Side-chain swaps in a minibinder against a Mycolicibacterium DUF4031 domain-containing protein

Target sequence: MTVYVDDMRLPVRTGQHEVHWSQLLADSEIELHVFAARLGLGRHSARELESPIAHYEVNETMRRKALAAGAVAIGYLSPERAELIRRRRAATHVPVDSRVAAAIARTRSVDAQTG

Starting binder: MKKEEEEFIKLLEEVVKLEKKIKKKIQKKAEKAKSEEQQQRIKRKDYKLEKYEVKLDKVIRKVEEFSFKSVIIILEIIIADLFKIFLED

Predicted complex (target, then binder):
Amino acid sequence: MTVYVDDMRLPVRTGQHEVHWSQLLADSEIELHVFAARLGLGRHSARELESPIAHYEVNETMRRKALAAGAVAIGYLSPERAELIRRRRAATHVPVDSRVAAAIARTRSVDAQTG
Amino acid sequence: MKKEEEEFIKLLEEVVKLEKKIKKKIQKKAEKAKSEEQQQRIKRKDYKLEKYEVKLDKVIRKVEEFSFKSVIIILEIIIADLFKIFLED
Repeated sequence: MTVYVDDMRLPVRTGQHEVHWSQLLADSEIELHVFAARLGLGRHSARELESPIAHYEVNETMRRKALAAGAVAIGYLSPERAELIRRRRAATHVPVDSRVAAAIARTRSVDAQTG
Repeated sequence: MKKEEEEFIKLLEEVVKLEKKIKKKIQKKAEKAKSEEQQQRIKRKDYKLEKYEVKLDKVIRKVEEFSFKSVIIILEIIIADLFKIFLED
């Protein structure tokens, strides 16, 4: 439902110019791709697809366009971004302590069937 | 089989412990960062850590498809890389 743009603003040098890139993220990868297409962002700008941190790289101009198009600003080191990533991870994984238990249970189930 | 399972759990706990230590170090530095350069360095390190957190999720999934033996090797590589991140910053 919601698309976000952070303030990462990491510098990248392209020829004589320096570009600061930030991340465009969303509640789901489908929403991310739809929003990015509306902005004219190609898939070459997409990073870490099929993961909780899937995003598009945006420069400052595109960041402003994303905000104008309805993206919500969040800080890269903010609790809001951390919560977004947590929600994305929870859709496919449990917390780390529970992941140890879940991985063991799943592996034990497979071993019992083959043994 | 139980021995490999125990080794996997031990290494997994080591990775989680290291990731937590690195995150705490990043948070501490973020509280003290005043310049744009300091903040950029912290953000680069946090993004690097974030990618390793995702990689760990993938390793856990691979245990379902492969074997403890196969993923143990991957965890050892991740631990070595995380140690570099912890020490170099």

All structures and binding effects were predicted in silico, not measured.

Mutant 1. Swapping E to P at binder position 64 left predicted affinity about level with the parent sequence, the best design so far. This loop glutamate had formed a salt bridge with target R106, whereas proline made no lasting contact. The bridge appeared dispensable, but only improvements were carried forward.

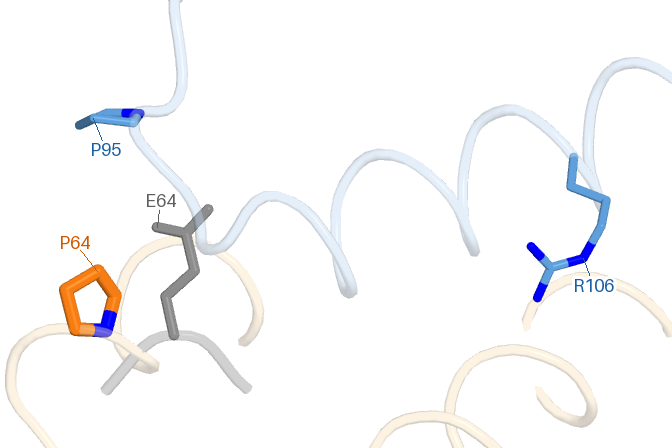
E to P at position 64, with the old side chain gray, the new one orange, and target P95 and R106 blue. Dashes in these pictures mark polar contacts in a single prediction; the text goes by what most predictions agree on, which may be fewer bonds.

Mutant 2. According to the prediction, R to Q at position 61 made the binder no better or worse at holding the target. In helix 2, arginine had grazed target T92 and H93, and glutamine rested on V94 instead.

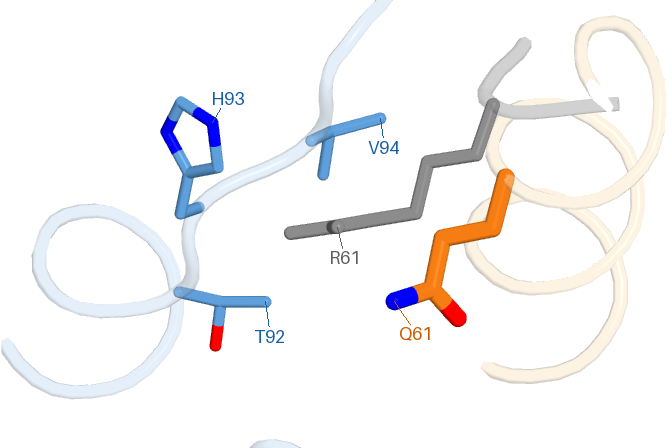
R to Q at position 61, near target T92, H93 and V94.

Mutant 3. Versus the parent sequence, Y to G at position 47 was predicted to bind far worse. This helix 2 tyrosine had lain against target M8 and H55, its backbone hydrogen-bonded to target Y76. Glycine only brushed Y76, and the binder shifted. Losing the ring probably removed an anchor, and glycine may also have loosened the helix.

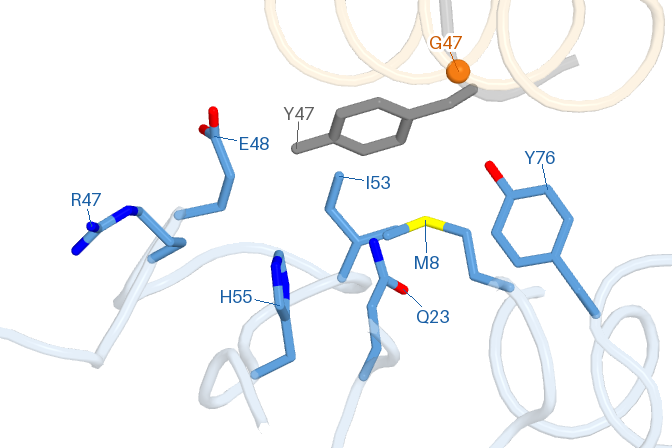
Y to G at position 47, near target M8, H55 and Y76.

Mutant 4. In silico, R to L at position 61 did not appreciably alter affinity. Like glutamine, leucine reached target V94 without evident benefit.

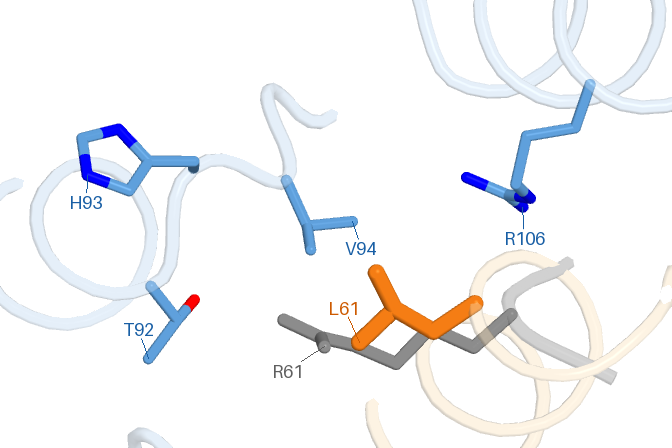
R to L at position 61, near target T92, H93 and V94.

Mutant 5. Introducing Y to E at position 52 brought a steep decline in predicted binding, and the binder could not be placed reliably. This helix 2 tyrosine had no stable target partner, so contacts did not explain the loss. It may have supported the binder's own fold.

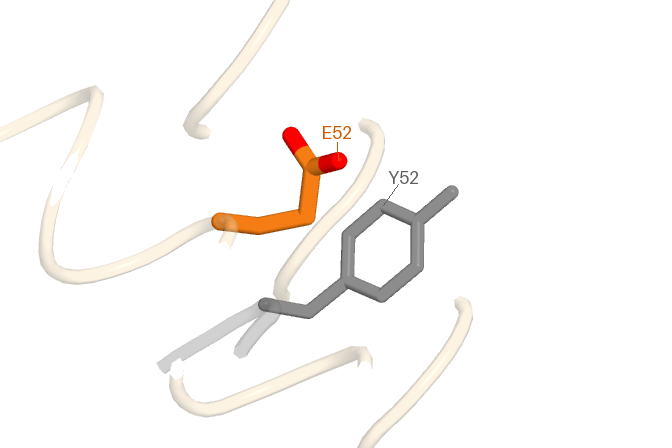
Y to E at position 52, with no target residue close enough to draw.

Mutant 6. For D to L at position 46, the affinity prediction was an improvement. Aspartate, in helix 2, had touched target Y76 and L77 and hydrogen-bonded to Y76. Leucine kept only the packing against Y76, perhaps sparing the cost of burying a charge. The binder also shifted, bringing its E5, I9 and E13 against target R99, A103 and T107, respectively. This mutant became the parent sequence.

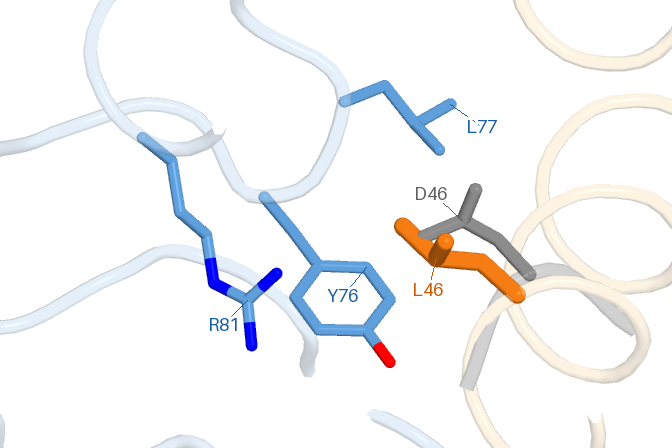
D to L at position 46, near target Y76, L77 and R81.

Mutant 7. According to the prediction, V to S at position 16, Y to N at 47 and K to N at 51 made the binder much worse at holding the target. Position 16 lost target T107, and position 51 its salt bridge to target E48. N47 hydrogen-bonded to target Q23 but gave up the ring's packing on M8 and L10. That echoed mutant 3, although no swap could be blamed alone.

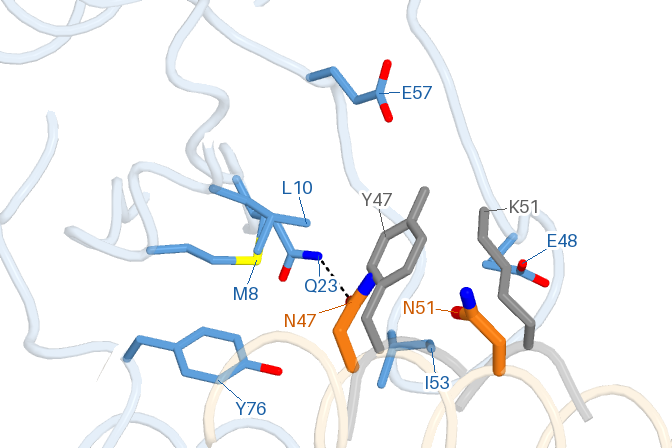
Y to N at position 47 and K to N at 51, near target M8, L10, Q23 and E48.

Mutant 8. Versus the parent sequence, E to A at position 5 was expected to bind far worse. This helix 1 glutamate had formed a salt bridge with target R99, while alanine merely skimmed T107. The binder moved and helix 1 lost packing on target V100 and T107, suggesting that the bridge had held it in place.

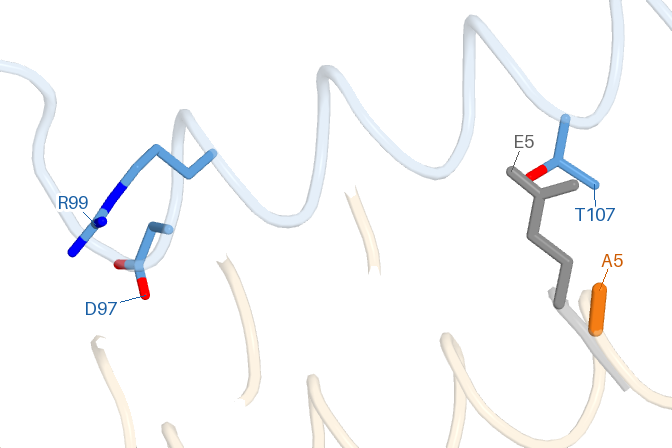
E to A at position 5, near target D97, R99 and T107.

Mutant 9. In silico, E to K at position 6, I to M at 60 and E to R at 64 sharply lowered affinity, leaving no dependable binding geometry. Binder I60 had touched target I104, and binder E64 target V96, while E6 had no regular partner. Two reversals to positive charge may have suited this arginine-rich site poorly.

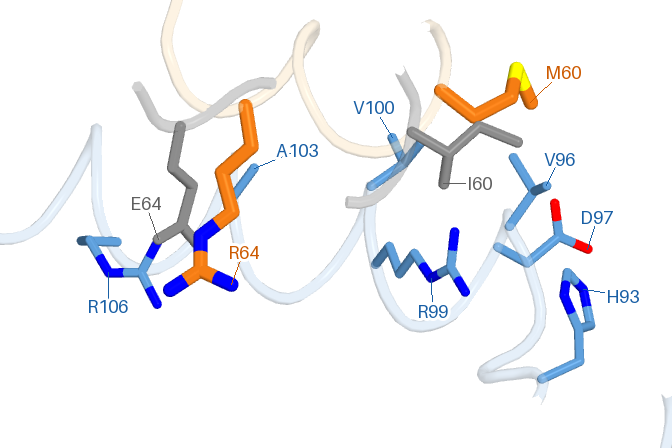
I to M at position 60 and E to R at 64, near target V96, R99 and R106.

Mutant 10. Introducing V to E at position 16, Q to T at 39 and K to E at 84, one swap per helix, improved predicted binding. Direct contacts explained little: position 16 lost target T107, T39 grazed target L77, and position 84 stayed unengaged. However, the binder resettled, its E5 and D57 gaining salt bridges to target R108 and R99, and its Y47 reaching target V12. Added negative charge may have helped. All three swaps entered the parent sequence.

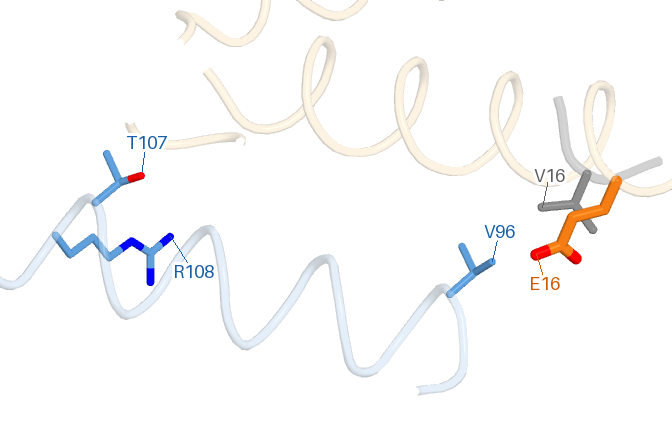
V to E at position 16, near target V96, T107 and R108.

Mutant 11. For E to R at position 5, D to S at 57 and F to Y at 68, the affinity prediction was a decline. None of the new side chains held a contact. Salt bridges to target R108, R89 and R99 vanished along with packing on I104, so their costs could not be separated.

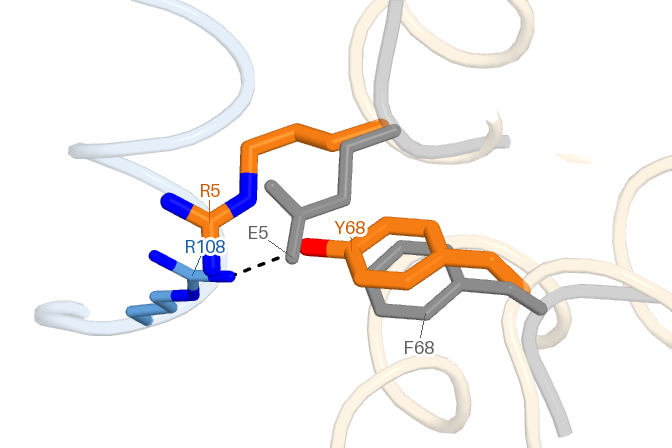
E to R at position 5 and F to Y at 68, with target R108 and the old binder laid onto the new pose.

Mutant 12. According to the prediction, E to P at position 64 again made little difference to binding. The bridge to target R106 disappeared and the binder shifted, its E5 trading target R108 for R99 as its D57 let go of R99. These charge pairings seemed partly interchangeable.

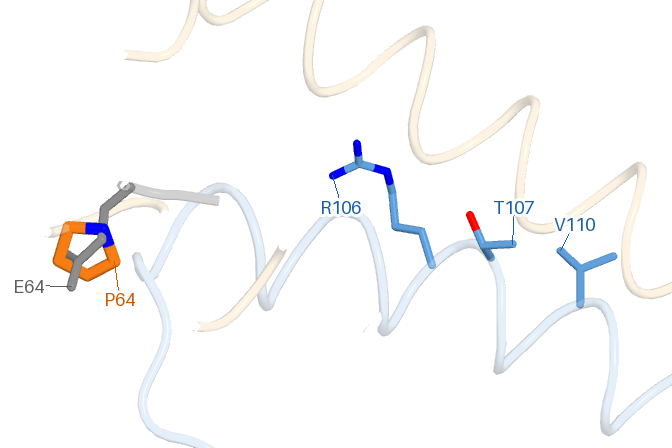
E to P at position 64, near target R106, T107 and V110.

Mutant 13. Versus the parent sequence, L to V at position 12 was computed to bind about equally well. The shorter helix 1 side chain kept target V100 but lost V96. New contacts, including a salt bridge from binder K2 to target D111, may have compensated.

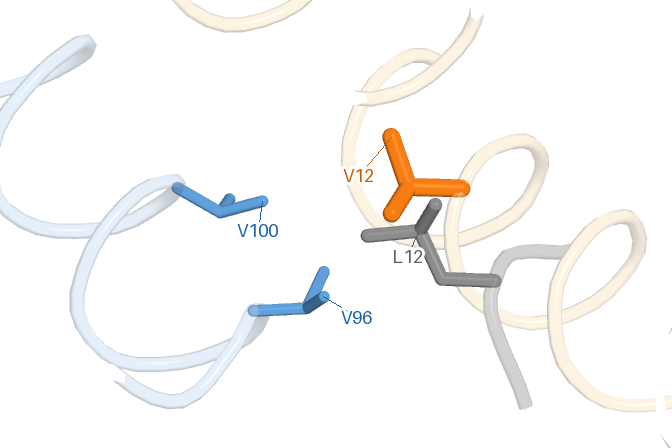
L to V at position 12, near target V96 and V100.

Mutant 14. In silico, E to K at position 50, V to I at 63 and E to L at 64 greatly lowered affinity and left the binder's placement uncertain. E50 had lain on target I53 and paired with R81, while the two loop residues had met target A103 and R106. Since E64 had been replaceable, repulsion between K50 and target R81 was a plausible cause, though not tested alone.

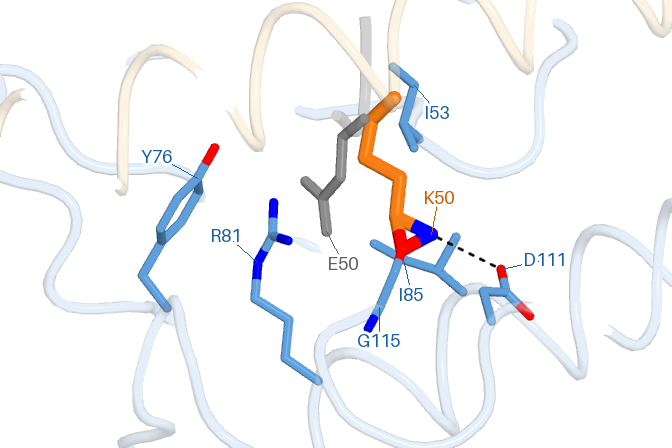
E to K at position 50, near target I53, Y76 and R81.

Mutant 15. Introducing I to A at position 42, V to A at 63 and E to N at 65 gave no clear shift in predicted binding. The alanines gave up packing on target L77 and A103, and position 65 had no persistent partner either way. Those contacts appeared to be secondary.

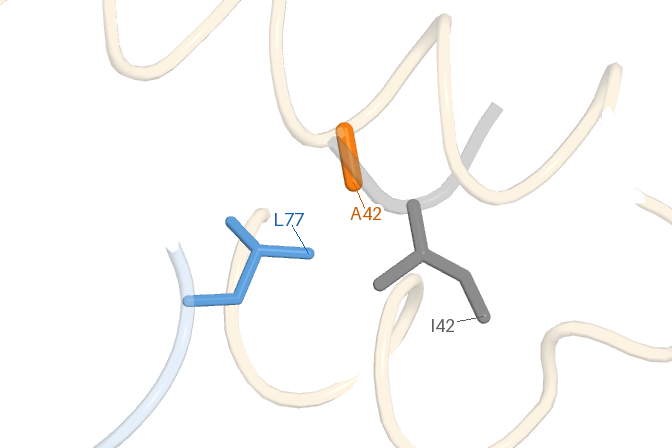
I to A at position 42, near target L77.

Mutant 16. For R to Q at position 61, the affinity prediction this time was a large decline. Arginine had only brushed target E50. Glutamine settled on target H93, and the shifted binder lost contacts with target V12, R99 and R108. The swap had been neutral in mutant 2, so its effect apparently depended on the surrounding sequence and pose.

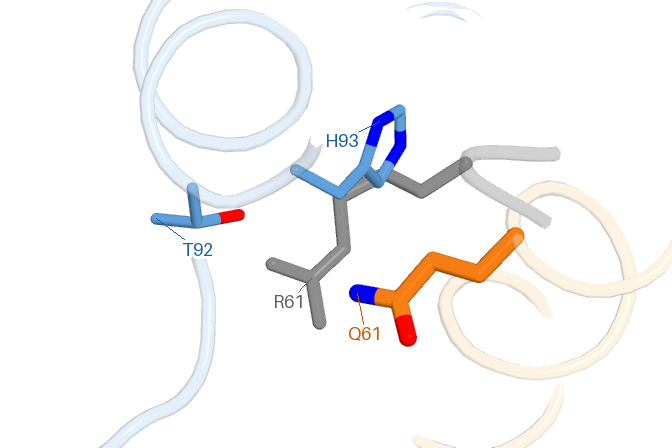
R to Q at position 61, near target T92 and H93, with the old binder laid onto the new pose.

Mutant 17. According to the prediction, I to F at position 26, Q to E at 40 and L to E at 46 made the binder far worse at holding the target, with no trustworthy placement. I26 and Q40 had made only glancing contacts, whereas L46 had covered target Y76 and L77. Returning a charge to that nonpolar patch may have hurt, though the other swaps could have contributed.

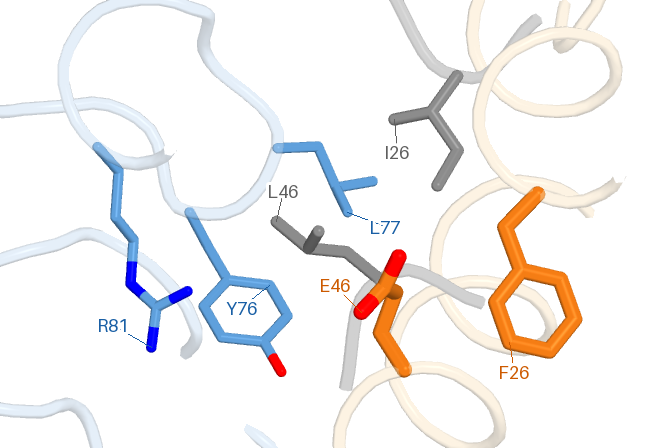
L to E at position 46 and I to F at 26, near target Y76, L77 and R81.

Mutant 18. Versus the parent sequence, a mutant with L to A at position 12, K to Q at 43 and R to K at 61 was predicted to bind worse. A12 scarcely reached target V96 and V100, and K61 held no contact. Q43 still lay against target Y76 and L77 but lost lysine's hydrogen bonds to the backbone of target D7 and M8. Any of these changes could have mattered.

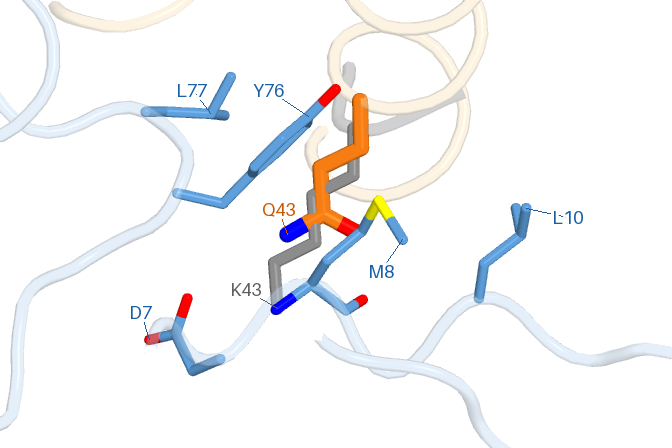
K to Q at position 43, near target D7, M8, Y76 and L77.

Mutant 19. In silico, L to I at position 46 lowered affinity severely, and no reliable complex emerged. Leucine had fitted against target Y76 and L77. Isoleucine is similarly hydrophobic but branches nearer the backbone, so shape probably mattered.

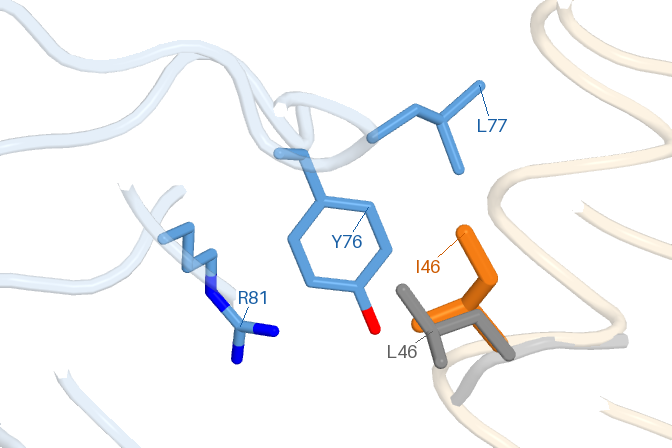
L to I at position 46, near target Y76, L77 and R81, with the mutant laid onto the parent's pose.

The best design was mutant 10, predicted to bind far better than the start. It carried V to E at position 16, Q to T at 39, D to L at 46 and K to E at 84.

Final binder: MKKEEEEFIKLLEEVEKLEKKIKKKIQKKAEKAKSEEQTQRIKRKLYKLEKYEVKLDKVIRKVEEFSFKSVIIILEIIIADLFEIFLED

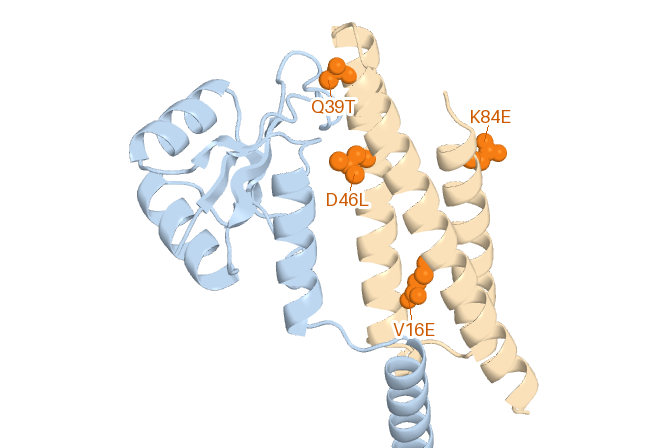
The final complex, with the target pale blue, the binder pale orange and the changed side chains as orange spheres.

The predictions favored an interface built on binder helix 2, with leucine at 46 against target Y76 and L77, and tyrosine at 47 against target M8 and V12. Combined swaps suggested, less firmly, keeping lysine at 43 for the target backbone and acidic residues at 50 and 57 for target R81, R89 and R99. On helix 1, they favored glutamate at 5 near a target arginine, with leucine or valine at 12 against target V100.

Binder positions 42 and 63 to 65 tolerated some substitutions. The predictions argued against removing the ring at 47, placing isoleucine at 46 and, more tentatively, turning acidic residues basic. They also favored retaining binder Y52 and, in the final sequence, R61, although neither made much contact with the target.